Researcher: The target is an HPr family phosphocarrier protein from Pseudomonadota.

Target sequence: MDTLKYLRTTSIVNRRGLHARAAAKLASLASGFKVCITVSANGVSAPANSIMSLMLLAAGPGDVIQFEGKGAEAERVIPLLVALVESGFEEDHEGVNRHGCEYH

Starting minibinder: SSEDKEEIRELLELLKEILLSDDEEQVEAMKRLRERAKDRKIRKRVMELLEKAGATSEEDMIEKLSEILEEVVEN

Computed backbone of the complex, before any changes:
């Protein structure tokens, strides 16, 4: 039953870290796919679809965060989760100089 | 143990505080969460409690946390 595991590692970049709204965005994105994704930080793991468990990882700026899942759906969703993290969870974007130029 | 219960209660209260906080307050609350969540045993126990509650939405999370807190305090 071992399908290919897909693992990606990234770092928290936003000032507020994996707080309530960031966790909600991550959980919402993960829930759009039929796959179980495990999120790890600070020596603990949580399911990607649980907002409160994600907050309890207590991931802050600079912390390493890892996504793990199995199968083709994991290969599709994990890069999206990584991009969400690396965008700072798309919150505020006050440090994102070009965002205001693109948005109509 | 009663020490574990107190630490579990503290983490649950911090989660509730974060959910009730505005953006500025959440920065400080998250820092305190990092400090209190250093004990992996306690953090893992809290995660188990949260999974049993099955929080589904932001609105429901406050109610679920309050229910869990009452169970922890009363036991």
């Amino acid at each position: 039953m071992d399908t290919l595991k897909y693992l990606r590692t990234t770092s928290i970049v936003n000032r507020r870290g994996l707080h309530a709204r960031a966790a909600a965005k991550l959980a919402s994105l993960a829930s759009g796919f039929k796959v179980c994704i495990t999120v790890s930080a600070n020596g603990v793991s949580a399911p990607a679809n649980s907002i409160m468990s994600l907050m309890l990882l207590a991931a802050g700026p600079g912390d390493v965060i890892q996504f793990e899942g199995k199968g083709a759906e994991a290969e599709r969703v994990i890069p999206l989760l990584v991009a969400l993290v690396e965008s700072g969870f798309e919150e505020d974007h006050e440090g994102v100089n070009r965002h205001g130029c693109e948005y109509h | 143990s009663s020490e574990d219960k107190e630490e579990i209660r503290e983490l649950l209260e911090l989660l509730k505080e974060i959910l009730l906080s505005d953006d500025e307050e959440q920065v400080e609350a998250m820092k305190r969460l990092r400090e209190r969540a250093k004990d992996r045993k306690i953090r893992k126990r809290v995660m188990e409690l949260l999974e049993k509650a099955g929080a589904t939405s932001e609105e429901d999370m406050i109610e679920k946390l309050s229910e869990i807190l009452e169970e922890v305090v009363e036991n």

All structures and binding effects discussed here are computed predictions rather than measurements.

What does D23N/L50I/L65G do to the binder?

Modeller: It is predicted to weaken binding. I50 still rests against target M52, but glycine leaves no side chain to do so at 65. N23 also loses the backbone hydrogen bond to target R16. Either loss could matter, though the variant cannot separate them.

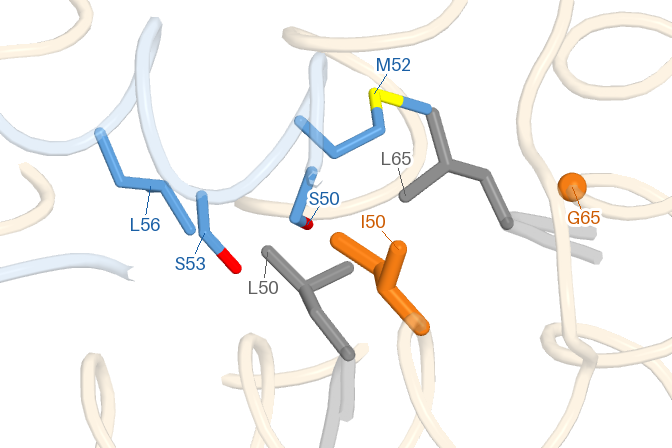
L50I and L65G beside target M52, S53 and L56, with old side chains gray, new ones orange and target residues blue. Dashes in these pictures mark polar contacts in a single prediction; only those that persist from model to model count as bonds in the text.

Researcher: What about L19Q/E24L?

Modeller: That is a large predicted loss, with no reliable placement on the target. Originally, binder L19 lies against target M55, while E24 grazes target R15. A polar amide may suit that methionine poorly, and leucine removes a negative charge near an arginine.

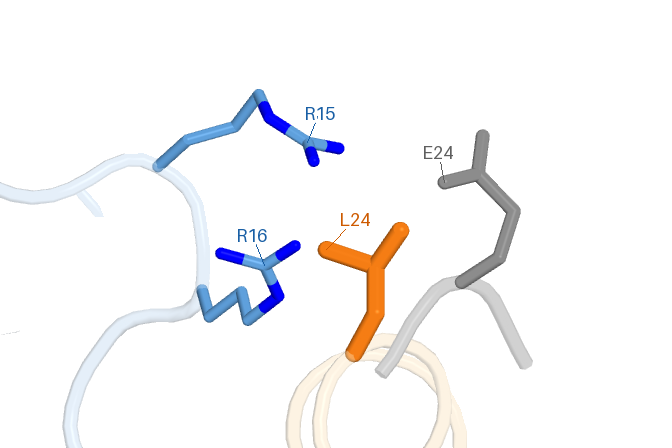
E24L near target R15 and R16, with the variant superimposed on the earlier pose.

Researcher: And Q26I/L65R?

Modeller: It is a poorer predicted binder. In helix 2, I26 retains contact with target H19 and adds R16. In helix 4, however, R65 loses the leucine's contact with target M52, plausibly because a charged side chain prefers water to that nonpolar surface.

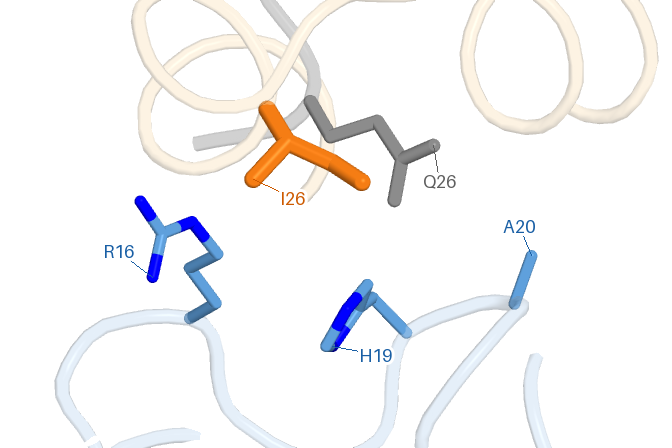
Q26I beside target R16, H19 and A20.

Researcher: How does R34Y fare alone?

Modeller: Predicted binding weakens. This helix 2 tyrosine keeps contact with target A58 and reaches N42, but cannot reproduce the arginine's salt bridge to target D63. The charge pair appears to be worth more than the added packing.

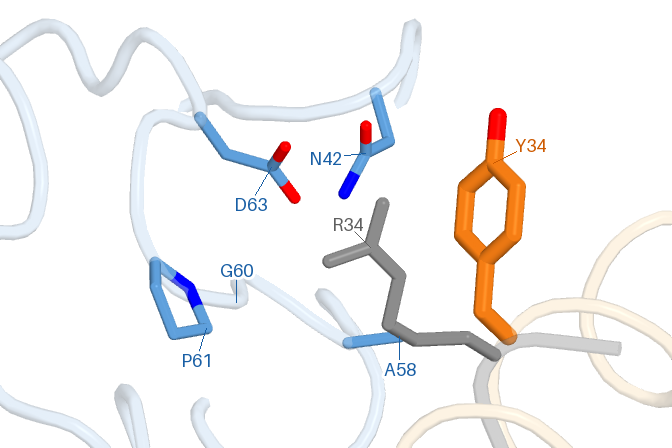
R34Y among target N42, A58 and D63.

Researcher: What happens with A55L/M61W?

Modeller: It gives a predicted loss. The binder's loop residue 55 only brushes target M52, before and after. W61 keeps target I51 and M52 and adds A20, while binder L19 comes away from target M55. The extra bulk may shift how the helices sit.

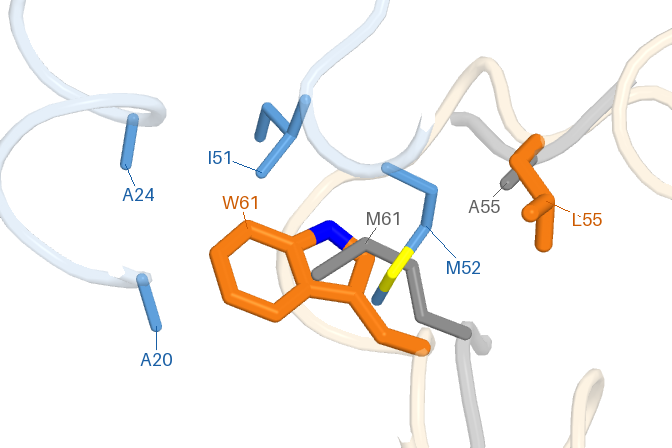
M61W and A55L near target A20, I51 and M52.

Researcher: And R43I/L50R/L65D?

Modeller: This is predicted to weaken binding, so the starting design remains the running best. I43 stays against target V44 and L56 but loses a hydrogen bond to the N42 backbone. R50 trades packing against target M52 for hydrogen bonds to target S50 and S53. Binder D65 and M61 also lose their hold on M52, suggesting that charges disrupt this hydrophobic cluster.

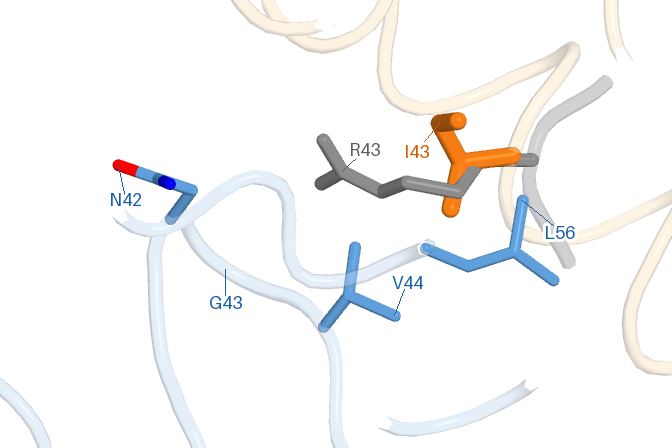
R43I beside target N42, V44 and L56.

Researcher: What does E24D/K44E/E51V do?

Modeller: It is predicted to strengthen binding and becomes the running best. Where E24 only grazes target R15, D24 forms a salt bridge with target R16. In helix 3, V51 settles against target P47, which the glutamate hardly touches, and position 44 has no lasting contact either way. Both the charge pair and the nonpolar packing could contribute.

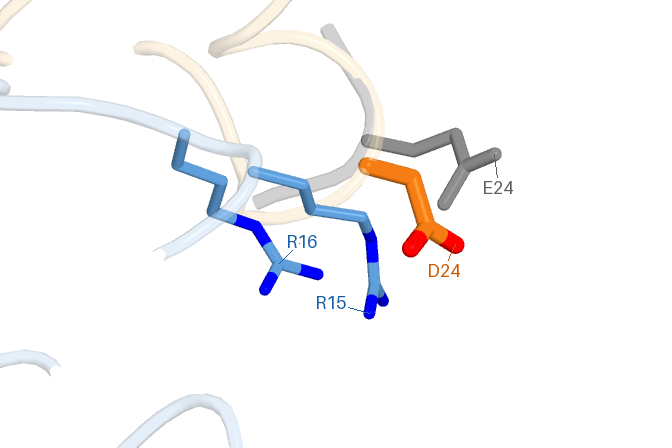
E24D beside target R15 and R16.

Researcher: On that background, what about D23E/R34K/M61Q?

Modeller: It is a predicted gain, and all three substitutions carry forward. E23 keeps the backbone hydrogen bond to target R16, adds contact with H19 and forms a salt bridge with R21, despite approaching the like charge of target E91. K34 preserves the bridge to target D63, and Q61 still meets target I51 and M52. Glutamate's longer reach is a plausible explanation, though it is not isolated.

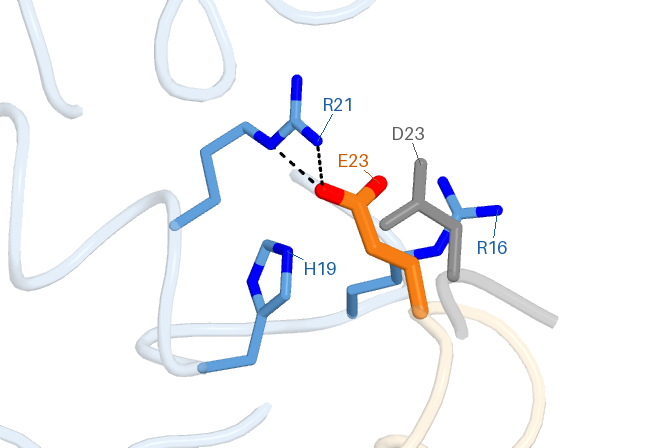
D23E among target R16, H19 and R21.

Researcher: How does E23Y/M30Q/R43D compare?

Modeller: It is a far poorer predicted binder, and its pose is too uncertain to read. Tyrosine removes the charge that pairs with target R21, glutamine replaces a methionine lying against target H19, and aspartate puts an acid near target V44 and L56. Any of these could hurt.

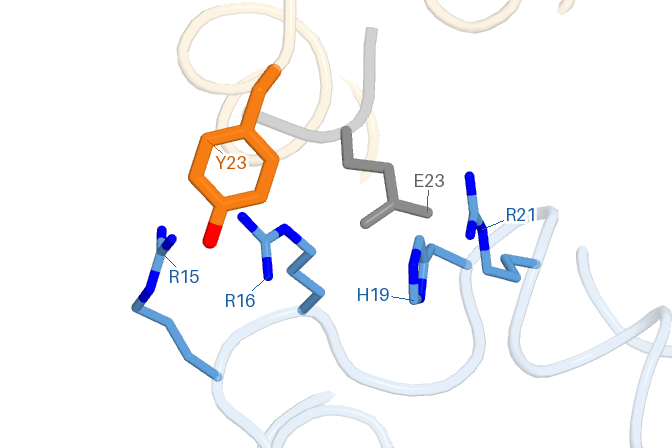
E23Y near target R16, H19 and R21, with the variant overlaid on the earlier pose.

Researcher: And I18V/R40Y/L50V?

Modeller: Predicted binding is essentially unchanged, so the running best stays. The smaller valines preserve hydrophobic contacts, V18 with target M55 and V50 with target M52 and L56. Y40 exchanges a hydrogen bond to the target G43 backbone for packing against V44. Helix 1 gains contacts while binder D24 loses its bridge to target R16, so the effects may cancel.

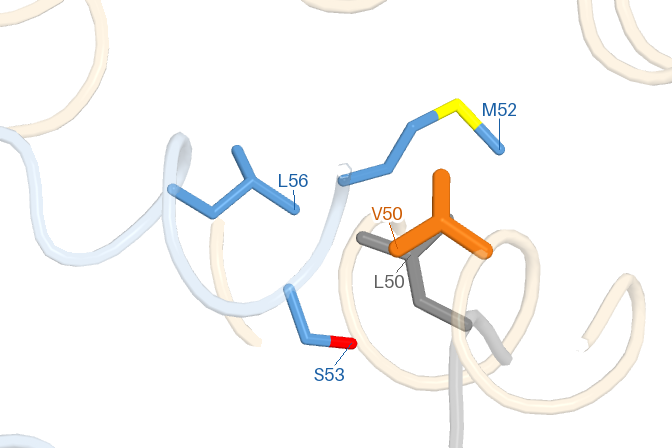
L50V beside target M52, S53 and L56.

Researcher: What comes of L15Q/V27S/L65I?

Modeller: A large predicted loss, without a dependable pose. In the running best, L15, V27 and L65 meet target M55, R16 and M52 respectively. Making the first two polar may undermine that packing, and isoleucine's different branching could matter too.

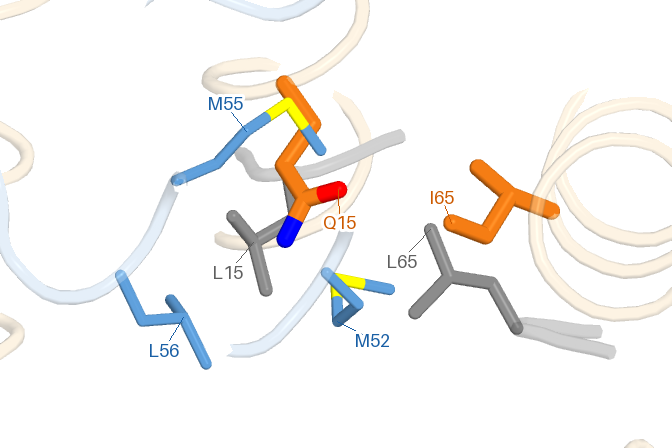
L15Q and L65I near target M52, M55 and L56.

Researcher: What about R43A alone?

Modeller: It is a better predicted binder and becomes the running best. Alanine gives up the hydrogen bond to the target N42 backbone and most contact with V44 and L56, while binder M30 regains target A58. The local contacts do not explain the gain, though removing a long side chain might let the helices settle differently.

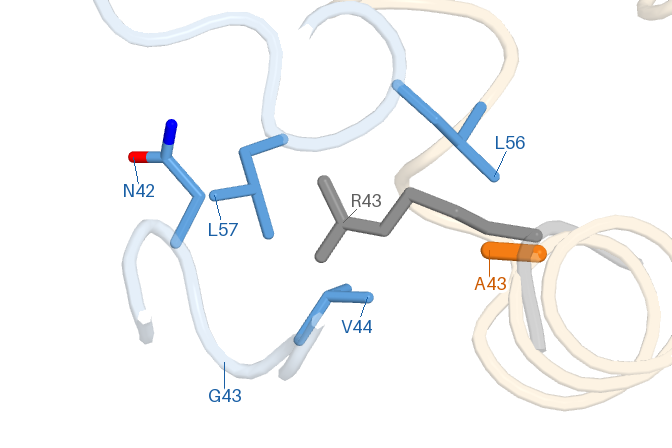
R43A beside target N42, V44 and L56.

Researcher: And K34N?

Modeller: It is predicted to weaken binding sharply. The short, neutral asparagine loses the salt bridge to target D63 and only skims A58. Binder L15 and I18 also leave target M55. Together with R34Y, this suggests that position 34 needs a long, positively charged side chain.

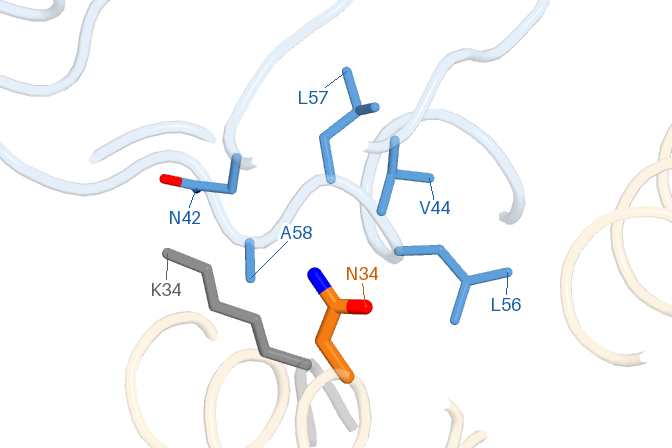
K34N near target L56, L57 and A58, with the old binder overlaid on the new pose.

Researcher: How does E23Q/D24S/K64I fare?

Modeller: The predicted loss is large, and no trustworthy pose emerges. In the running best, E23 pairs with target R16 and R21, D24 pairs with target R15 and R16, and K64 rests on target M52. Neutralizing both acids probably costs attraction to this arginine-rich patch, although K64I may contribute.

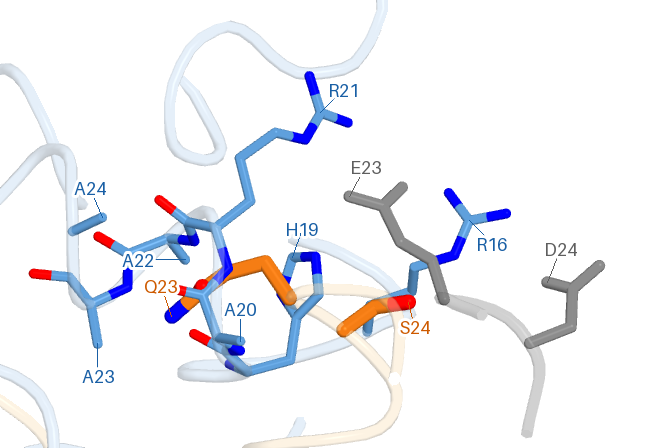
E23Q and D24S near target R16, H19 and R21, with the variant placed on the earlier pose.

Researcher: What does E23D/M47R do?

Modeller: It makes a far poorer predicted binder. The shorter D23 has a backbone hydrogen bond to target R16 but lacks the glutamate's salt bridges. In helix 3, M47 lies against target A46, S53 and L56, whereas R47 scarcely reaches S45 and L56. Both charge pairing and packing appear to suffer.

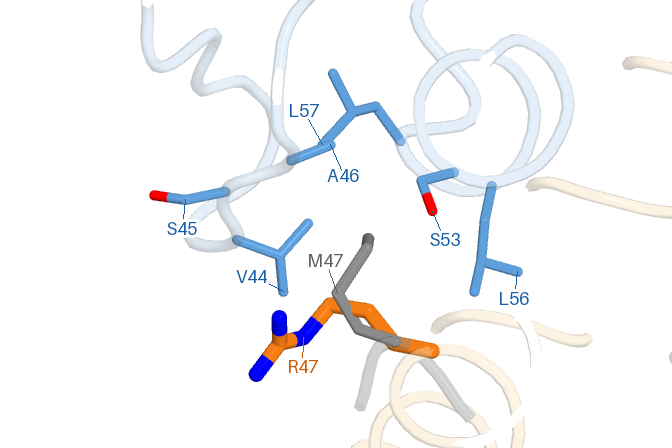
M47R among target S45, A46, S53 and L56.

Researcher: And A37I/D60E?

Modeller: This is predicted to strengthen binding, and both substitutions join the running best. In helix 2, A37 hardly reaches target L56, while the larger isoleucine fits against both V44 and L56. Position 60 makes no persistent contact with either acid, so filling hydrophobic space at 37 is the likelier cause, though no variant isolates it.

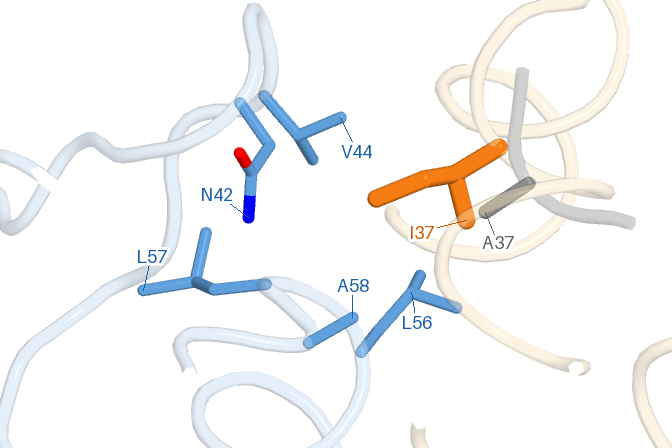
A37I beside target V44, L56 and A58.

Researcher: What happens with M47R/L50V/T56K?

Modeller: Predicted binding weakens greatly. R47 meets target V44 and L56 but loses the methionine's contacts with A46 and S53. V50 keeps target M52 but loses L56, and binder loop residue 56 still only grazes target I51. Since L50V is tolerated in an earlier combination, suspicion leans toward the charge at 47, without proof.

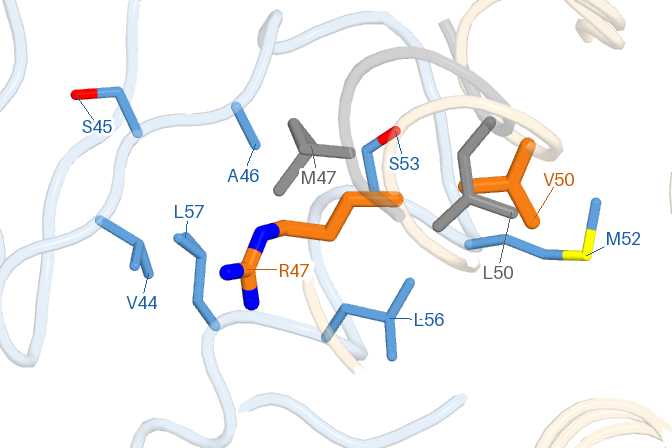
M47R and L50V near target V44, A46, M52 and L56.

Researcher: And E23D/M47R/L50V?

Modeller: It is a predicted loss, leaving the running best in place. R47 again loses target A46 and S53, and V50 loses target L56. D23 keeps a salt bridge to target R21 but gives up the bridge to R16 and contact with H19. The retained bridge may help explain a milder loss than with E23D/M47R, though the backgrounds differ.

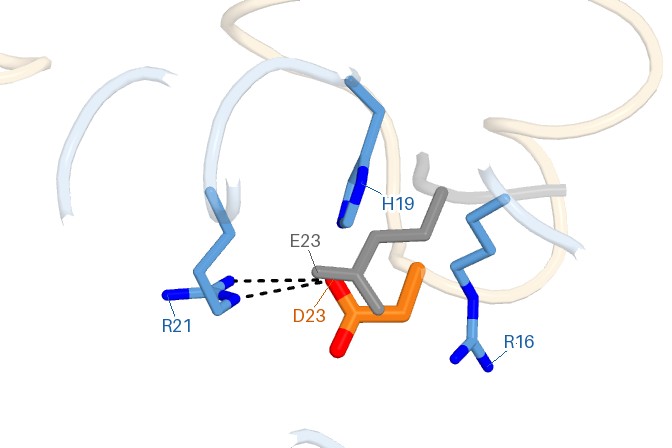
E23D beside target R16, H19 and R21.

Researcher: Which design is best overall?

Modeller: The one carrying D23E/E24D/R34K/A37I/R43A/K44E/E51V/D60E/M61Q. It is a far better predicted binder than the start, with a confidently modelled interface.

Final sequence: SSEDKEEIRELLELLKEILLSDEDEQVEAMKRLKERIKDRKIAERVMELLVKAGATSEEEQIEKLSEILEEVVEN

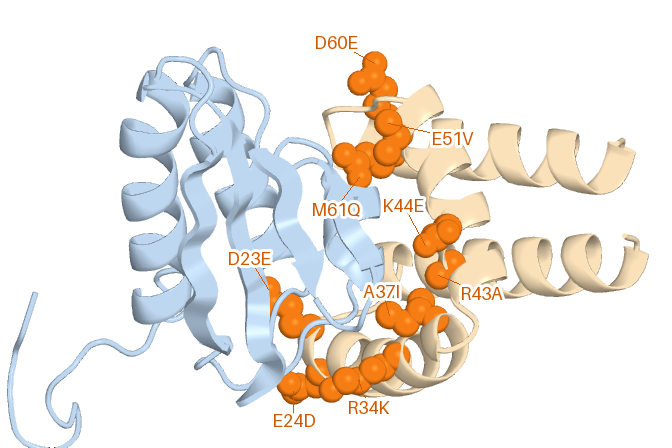
The whole final complex, with the target pale blue, the binder pale orange and side chains that differ from the start as orange spheres.

Researcher: What does this target want from a binder?

Modeller: The predictions favor a hydrophobic center flanked by matched charges. Binder L11, L15, I18, L19, L33, I37, V46, M47, L50 and L65 cover the target's nonpolar M52, M55 and L56. Binder I37 and V51 extend that cover to target V44 and P47, while binder Q26, V27 and M30 meet the loop carrying target R16 and H19.

On one flank, the predictions favor glutamate at binder position 23 and aspartate at 24, facing target R15, R16 and R21. On the other, they favor lysine or arginine at 34, opposite target D63. At 43, alanine does better than arginine despite touching less.

The clearest thing to avoid is losing the positive charge at 34. Variants that neutralize the acids at 23 and 24, make 15 or 19 polar, or put charges at 47, 50 or 65 also fare worse in the predictions, although that evidence comes from combined substitutions.